# Swapping side chains on a nanobody against a phage head-tail connector protein

The target, a phage gp6-like head-tail connector protein: MTRDDLLTLLQADLNLLMPDETRLAQLNHLLDSAVQFITREGVVLTSPYSVEDGQLIIMYAAYLFRKRATDEGMPRMLRWTLNNRIFGKKAGTENAT

The starting nanobody: EVQLVESGGGLVQPGGSLRLSCAASGRTSGIREMGWYRQAPGKGRELVAGILVLIGKTGYADSVKGRFTISRDNAKNTLYLQMNSLRPEDTAVYYCAFIKSEKTSGGTKYITYWGQGTLVTVSS

The predicted pose of the binder on its target:
């Protein structure tokens, strides 16, 4: 999955067709924030992304978009997926506790 | 740059049909989205229909669902709006718009191109 694929799928998930330049910049910023948060948790993300990694990025970006509009917490599927990637990486390092 | 020219507007009676066309020319590679907007007298411009080009997802304003169909030809240079069962409240100037991505030395930029509009009048 390319960056343009992620943007398209995020727009489809949020049902946001024909965004203006401000909205489009916001969506791109959310994708960047999602990559940064996931990477800071120890997950390695490399473009072009696998389907699994791309879905994680989209889910996180969609969560960031929706939490401003609602008082919802992080979706359980997103939390579970993120934890599996984080704890899988730490288990592989031999120094994980 | 991309140039957009709308056509197909005119006067039609209620219940009638019109087909709008939007011809694109110039540097048309990298088009991500295509859409139709309208602006009625005294109102703001509103999205009528759009297409996400990569996946073919379409979307419509609630006021036109079931009556209007957005499409494009296989050459990807012409956008259409088939308008059926027209009502007086559909009277507006209709604009096509394309969102293009362009790669620059500083990254990808997104630019929206607009046509000049075509008038649709629905009146007996």
């Amino acid at each position: 999955m390319t960056r343009d694929d992620l943007l398209t799928l995020l727009q489809a998930d949020l049902n946001l067709l024909m965004p203006d330049e401000t909205r489009l910049a916001q969506l791109n910023h959310l994708l960047d924030s999602a990559v940064q948060f996931i990477t800071r948790e120890g997950v390695v993300l490399t473009s072009p992304y696998s389907v699994e990694d791309g879905q994680l990025i989209i889910m996180y970006a969609a969560y960031l978009f929706r939490k401003r509009a609602t008082d919802e917490g992080m979706p359980r599927m997103l939390r579970w997926t993120l934890n599996n990637r984080i704890f899988g990486k730490k288990a592989g390092t031999e120094n994980a506790t | 740059e991309v140039q957009l020219v709308e056509s197909g507007g005119g006067l039609v009676q209620p219940g009638g049909s019109l087909r709008l066309s939007c011809a694109a020319s110039g540097r048309t590679s990298g088009i991500r989205e295509m859409g139709w907007y309208r602006q009625a007298p005294g109102k703001g411009r509103e999205l009528v229909a759009g297409i996400l080009v990569l996946i073919g997802k379409t979307g419509y304003a609630d006021s036109v669902k079931g009556r209007f169909t957005i499409s494009r030809d296989n050459a990807k240079n012409t956008l259409y709006l088939q308008m059926n069962s027209l009502r007086p409240e559909d009277t507006a100037v209709y604009y096509c718009a394309f969102i293009k991505s362009e790669k620059t030395s500083g990254g990808t930029k997104y630019i929206t191109y607009w046509g000049q509009g075509t008038l649709v009048t629905v009146s007996s």

The site combined a helical surface of the target, including Asp4, Leu7, Thr8, Gln11, Ala12 and Leu24, with a loop bearing Leu17 and Met18. All structures and binding effects here were computed, and none were measured.

Each mutant was built from the best design so far, called the reference, and compared with it. Numbering runs sequentially along each chain, without an antibody scheme. Residues belong to the nanobody unless marked as the target's.

## Gly32, Glu55 and Pro110

The first mutant had glycine in place of Arg32, glutamate in place of Ile55 and proline in place of Tyr110. In CDR1, Arg32 had formed a salt bridge with target Asp4 and hydrogen bonds with target Thr8 and Gln11. Ile55 (CDR2) had grazed the helix, while Tyr110 (CDR3) had hydrogen-bonded to target Asp4 and rested on target Leu7 and Leu24.

Our model estimated that these swaps greatly diminished binding. No reliable pose emerged, perhaps because two large contacting side chains vanished together.

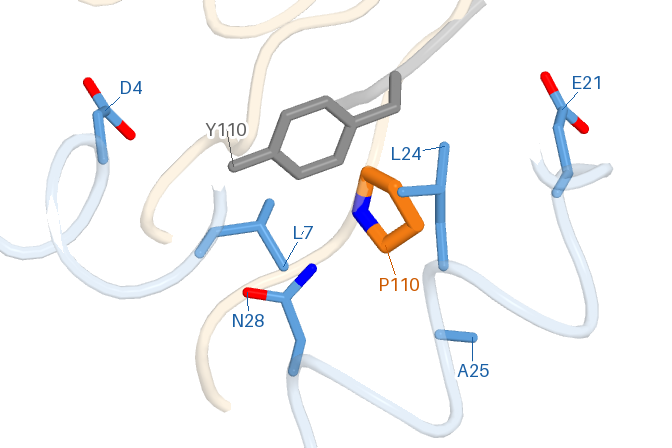
Proline in place of Tyr110 near target Asp4, Leu7 and Leu24, with the old side chain gray, the new one orange and target residues blue. In every panel, a dashed line is a polar contact in that particular model; the text follows the consensus of the predictions, so the two can differ.

## Thr32, Lys33 and Phe52

Threonine went in place of Arg32, lysine in place of Glu33 and phenylalanine in place of Leu52. Glu33 (CDR1) had hydrogen-bonded to target Gln11 and the target Met18 backbone. Leu52 (CDR2) had lain against target Gln11, Ala12 and Leu17.

The swaps left the predicted hold much looser, with no dependable pose. Lysine cannot accept hydrogen bonds as glutamate does, which may have contributed.

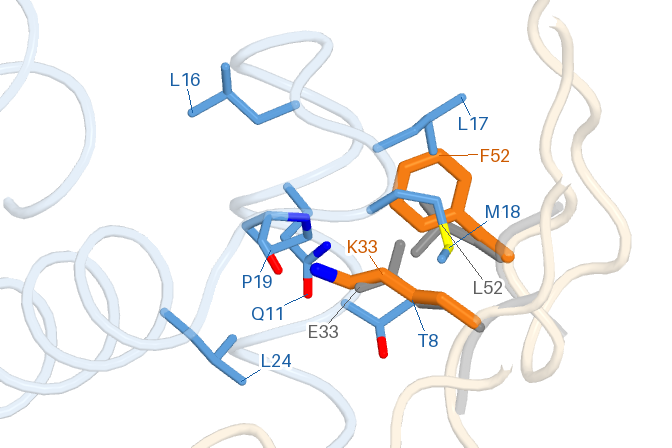
Phe52 and Lys33, laid onto the earlier pose, near target Gln11, Leu17 and Met18.

## Gly101 and Ile110

This mutant carried glycine in place of Ser101, a CDR3 residue brushing target Asp4, and isoleucine in place of Tyr110.

With these swaps, predicted affinity fell. Gly101 made no lasting contact, and Ile110 kept only target Leu24, although Thr108 gained a hydrogen bond to target Asp4. Isoleucine probably lacked tyrosine's reach.

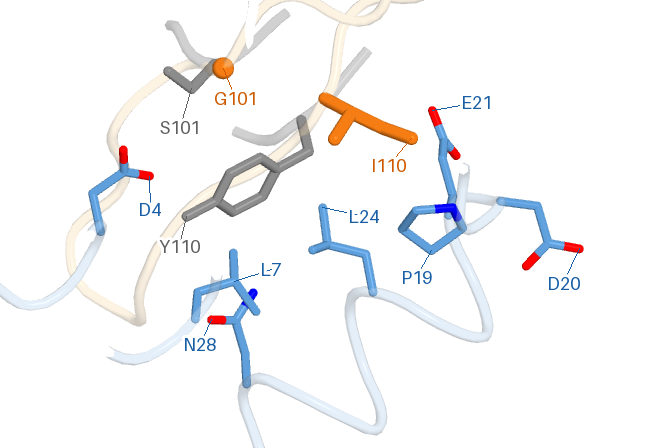
Ile110 and Gly101 near target Asp4, Leu7 and Leu24.

## Thr55 and Val110

Threonine stood in place of Ile55, which had skimmed target Thr8 and Ala12, and valine in place of Tyr110.

Our model estimated that the pair diminished binding. The pose was uncertain, but valine seemed too short to cover both target leucines.

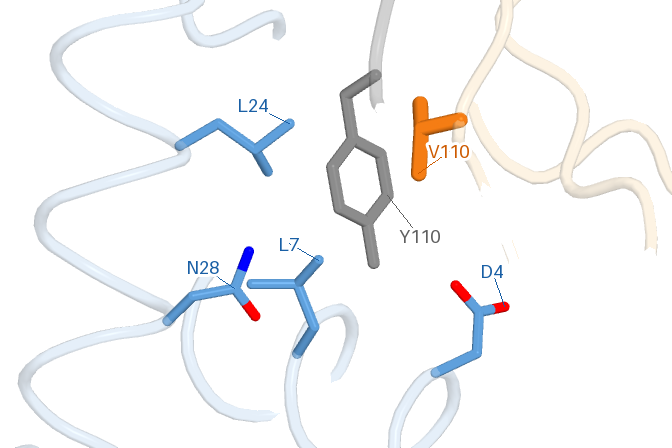
Val110 near target Leu7 and Leu24.

## Asp29, Asn33 and Thr111

Aspartate went in place of Ser29, asparagine in place of Glu33 and threonine in place of Ile111. Of these, only Glu33 had steadily touched the target, at Gln11 and Met18.

The predicted hold became tighter, and this mutant became the reference. Asn33 hydrogen-bonded to the target Leu17 backbone, Thr111 grazed target Glu21, and Asp29 made no steady contact. Tyr110 moved its hydrogen bond from target Asp4 to target Asn28. A short, neutral amide may have suited the loop backbone, though its effect was not isolated.

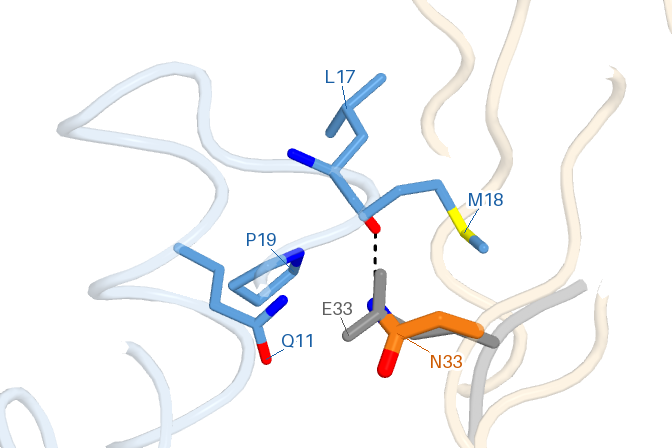
Asn33 beside target Gln11, Leu17 and Met18.

## Phe35, Arg54 and Tyr111

Next came phenylalanine in place of Gly35, arginine in place of Leu54 and tyrosine in place of Thr111. Gly35 (CDR1) and Thr111 (CDR3) had just reached target Met18 and Glu21, respectively. Leu54 (CDR2) had packed against target Asp5 and Thr8.

Through these swaps, predicted affinity fell steeply, and no pose was convincing. Added bulk may have outweighed any attraction between arginine and the target's aspartates.

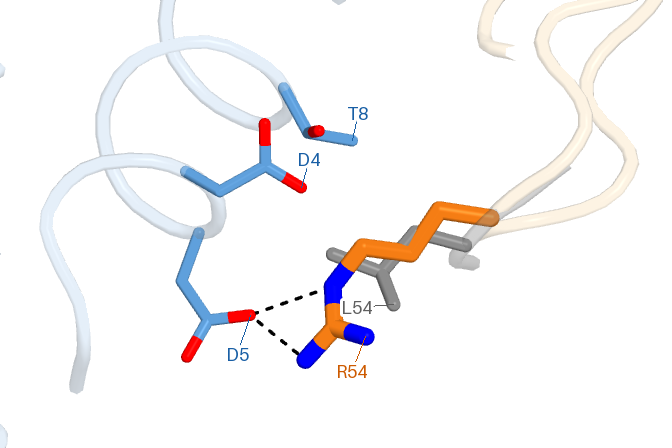
Arg54 near target Asp4, Asp5 and Thr8.

## Asn35, Thr59 and Arg110

This mutant had asparagine in place of Gly35, threonine in place of Gly59 and arginine in place of Tyr110. Gly59 (CDR2) had lightly touched target Leu17.

Our model estimated that binding diminished sharply, and it found no trustworthy pose. Arginine's charge was plausibly a poor match for the leucines beneath Tyr110.

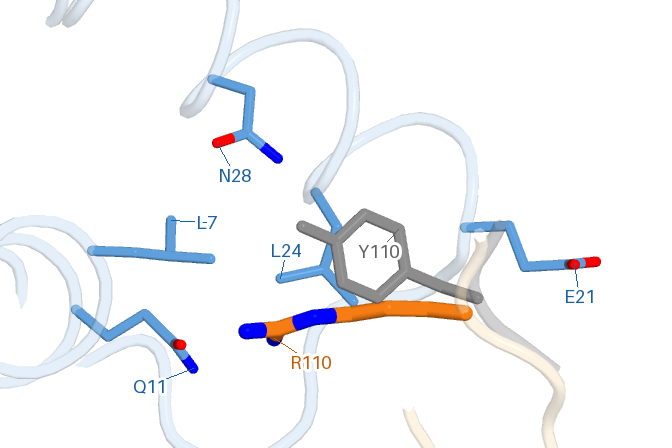
Arg110, laid onto the earlier pose, near target Leu7, Leu24 and Asn28.

## Arg33 and Trp110

Arginine went in place of Asn33, and tryptophan in place of Tyr110, whose predecessors' hydrogen bonds had reached the target's Leu17 backbone and Asn28, respectively.

The pair left the modelled hold far looser, without a settled pose. Either larger side chain could have crowded the interface.

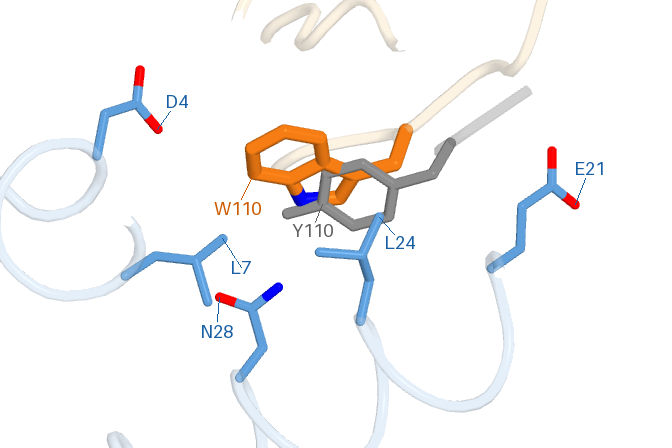
Trp110 near target Leu7, Leu24 and Asn28.

## Tyr33, Trp35 and Trp59

Tyrosine stood in place of Asn33, with tryptophan in place of both Gly35 and Gly59. All three originals had bordered the target's loop.

Expected affinity fell heavily with these swaps, and the pose was unresolved. The rings probably took space needed by target Leu17 and Met18.

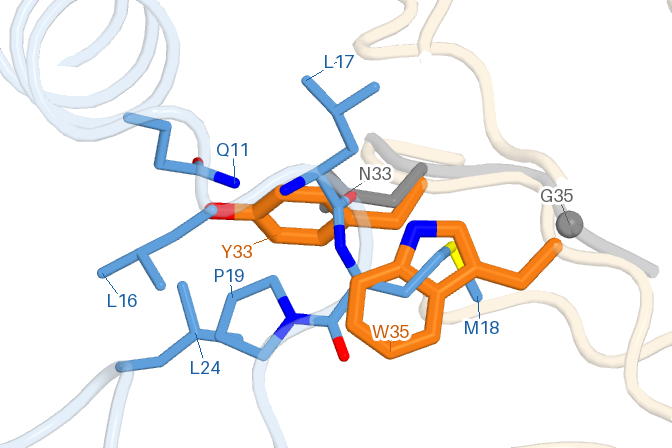
Tyr33 and Trp35, laid onto the earlier pose, near target Leu17 and Met18.

## Val34, Leu97 and Lys111

Valine went in place of Met34, leucine in place of Ala97 and lysine in place of Thr111. Met34 (CDR1) and Ala97 (CDR3) had only skimmed target Met18.

Our model estimated that the swaps greatly diminished binding. Leu97 and Asn33 now pressed on target Met18, framework Tyr37 lost it, and Lys111 merely grazed target Glu21. Leucine may have displaced a useful contact, but the contacts did not explain so large a drop.

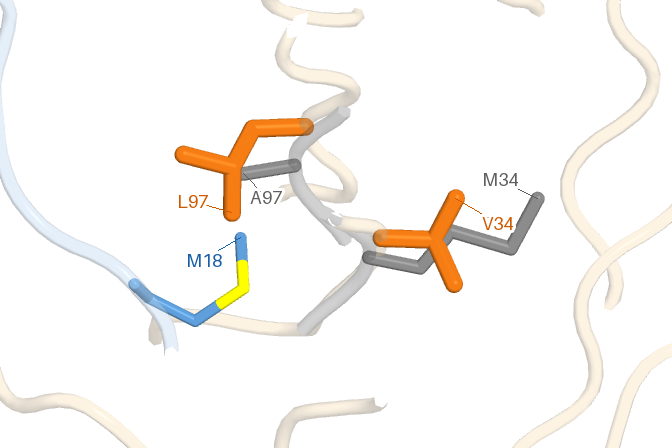
Leu97 and Val34 beside target Met18.

## Phe32, Gly33 and Phe99

This mutant carried phenylalanine in place of both Arg32 and Ile99, and glycine in place of Asn33. Arg32 had contacted target Leu7, Thr8 and Gln11, while Ile99 (CDR3) had rested on target Met18 and Pro19.

The computed hold was much looser, with no credible pose. Losing the amide at 33 or crowding the loop at 99 could have been responsible.

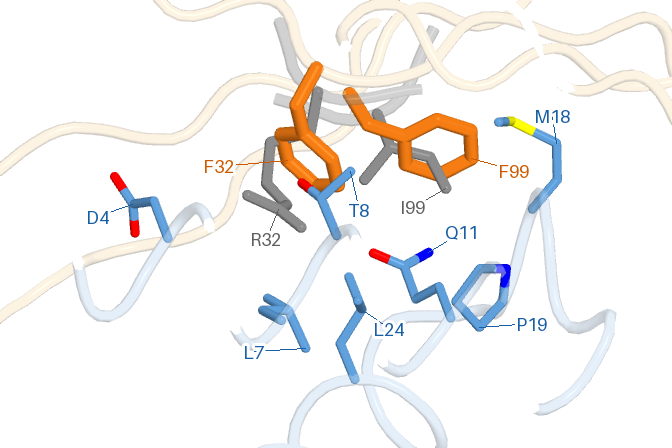
Phe32 and Phe99 near target Leu7, Gln11, Met18 and Pro19.

## Gln50, Tyr57 and Phe110

Glutamine went in place of Gly50, tyrosine in place of Lys57 and phenylalanine in place of Tyr110. In CDR2, Gly50 had brushed target Leu17 and Met18, and Lys57 had leaned on target Ala12.

Through these swaps, predicted affinity fell sharply, and the pose was unreliable. Phenylalanine lacked the hydroxyl that had reached target Asn28, but crowding at 50 was also plausible.

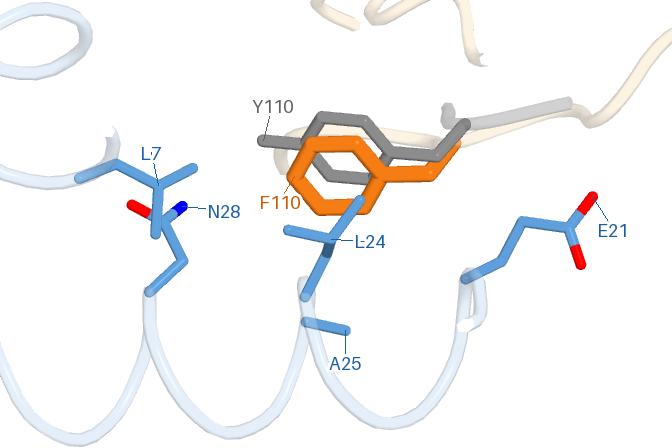
Phe110 near target Leu7, Leu24 and Asn28.

## Ser30 and Ile32

Serine stood in place of Gly30, which had no steady contact, and isoleucine in place of Arg32, a hydrogen-bond partner of target Thr8 and Gln11.

Our model estimated that the pair boosted binding, so both swaps joined the reference. Ser30 stayed clear of the target, while Ile32 and Leu54 packed against target Asp4. Asn33 gained a hydrogen bond to target Gln11 and contact with target Met18, although Lys57 lost target Ala12. Arginine was thus dispensable, perhaps because Asn33 took over at target Gln11.

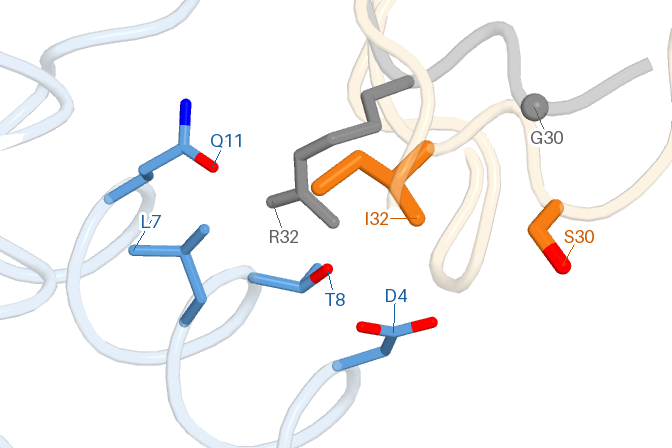
Ile32 and Ser30 near target Asp4, Thr8 and Gln11.

## Ser52, Ile111 and Ser112

Serine went in place of both Leu52 and Thr112, and isoleucine in place of Thr111. Leu52 had covered target Thr8, Gln11, Ala12 and Leu17. Thr111 had grazed target Glu21, which Thr112 (CDR3) had hydrogen-bonded through both backbone and side chain.

The swaps left the predicted hold far looser. Ser52 only skimmed target Thr8, Ile111 still grazed target Glu21, and Ser112 kept just the backbone hydrogen bond. Losing leucine's broad nonpolar cover seemed the likeliest cause.

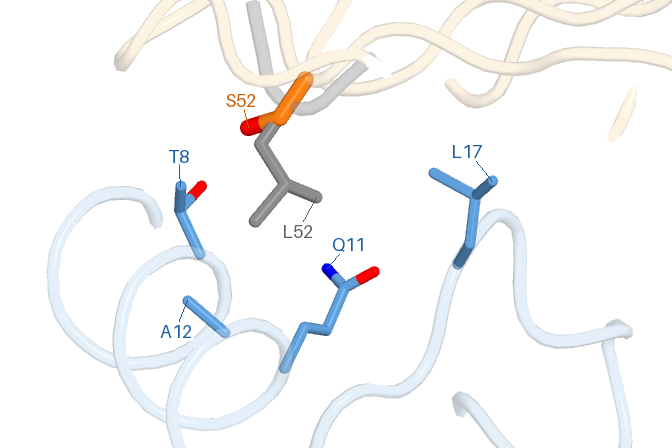
Ser52 near target Thr8, Gln11, Ala12 and Leu17.

## Val54 and Thr101

This mutant had valine in place of Leu54, which had packed against target Asp4 and Thr8, and threonine in place of Ser101, by then hydrogen-bonded to target Asp4.

With these modest changes, computed affinity fell steeply. Val54 kept only target Thr8, Thr101 lost the hydrogen bond, and Leu52 slipped off target Thr8. A weaker grip around target Asp4 was a likely reason.

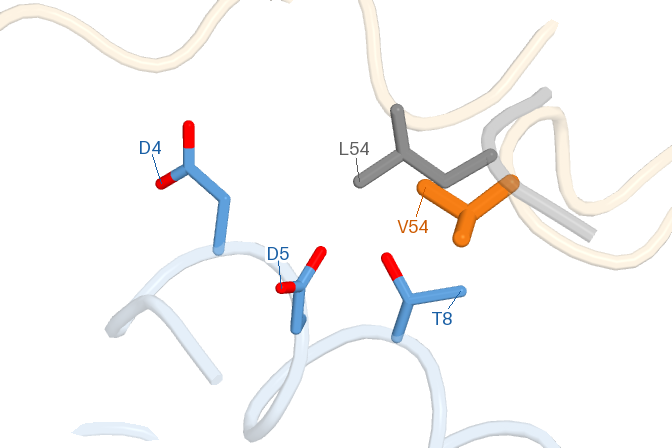
Val54 near target Asp4, Asp5 and Thr8.

## Leu28, Val99 and Arg103

Leucine went in place of Thr28, valine in place of Ile99 and arginine in place of Lys103. Only Ile99 had steadily touched the target, at Met18 and Leu24.

Our model estimated that the swaps boosted binding, making this mutant the reference. Val99 touched the same residues more lightly, while Leu28 and Arg103 made no lasting contact. Framework Leu47 reached target Leu17 and Tyr110 regained its hydrogen bond to target Asn28, but Asn33 and Tyr37 lost theirs to the target's loop backbone. These mixed changes did not clearly explain the gain.

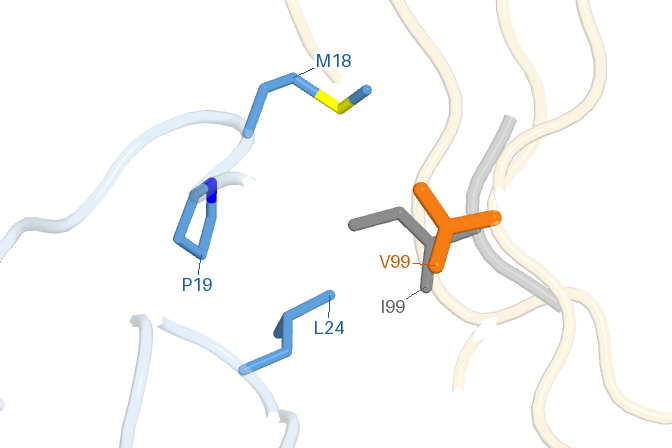
Val99 near target Met18, Pro19 and Leu24.

## The resulting design

The best design overall: EVQLVESGGGLVQPGGSLRLSCAASGRLDSIINMGWYRQAPGKGRELVAGILVLIGKTGYADSVKGRFTISRDNAKNTLYLQMNSLRPEDTAVYYCAFVKSERTSGGTKYTTYWGQGTLVTVSS

It carried Leu28, Asp29, Ser30, Ile32, Asn33, Val99, Arg103 and Thr111. It was predicted to bind far better than the start, with a confidently modelled interface.

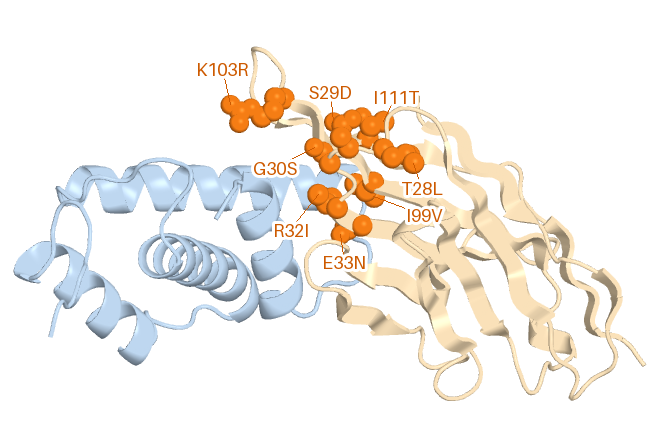
The whole final complex, with the target pale blue, the nanobody pale orange and changed side chains as orange spheres.

## What the predictions favored

The predictions favored aliphatic side chains along the target's first helix: Ile32 and Leu54 at its Asp4, Ile55 at its Thr8 and Leu9, and Leu52 at its Gln11 and Ala12. Framework Tyr37 and Leu47 supplied packing for the target's loop. Tyr110 offered both a ring for target Leu7 and Leu24 and a hydroxyl for target Asn28. Small polar residues completed the interface, with Asn33 bonding to target Gln11, Ser101 to target Asp4 and Thr112 to target Glu21.

The predictions argued against replacing Tyr110, shortening Leu52 or Leu54, putting long basic or aromatic residues at 33, and filling in Gly35, Gly50 or Gly59 beside the target's loop. Because every mutant combined swaps, these preferences remained inferences about any single position.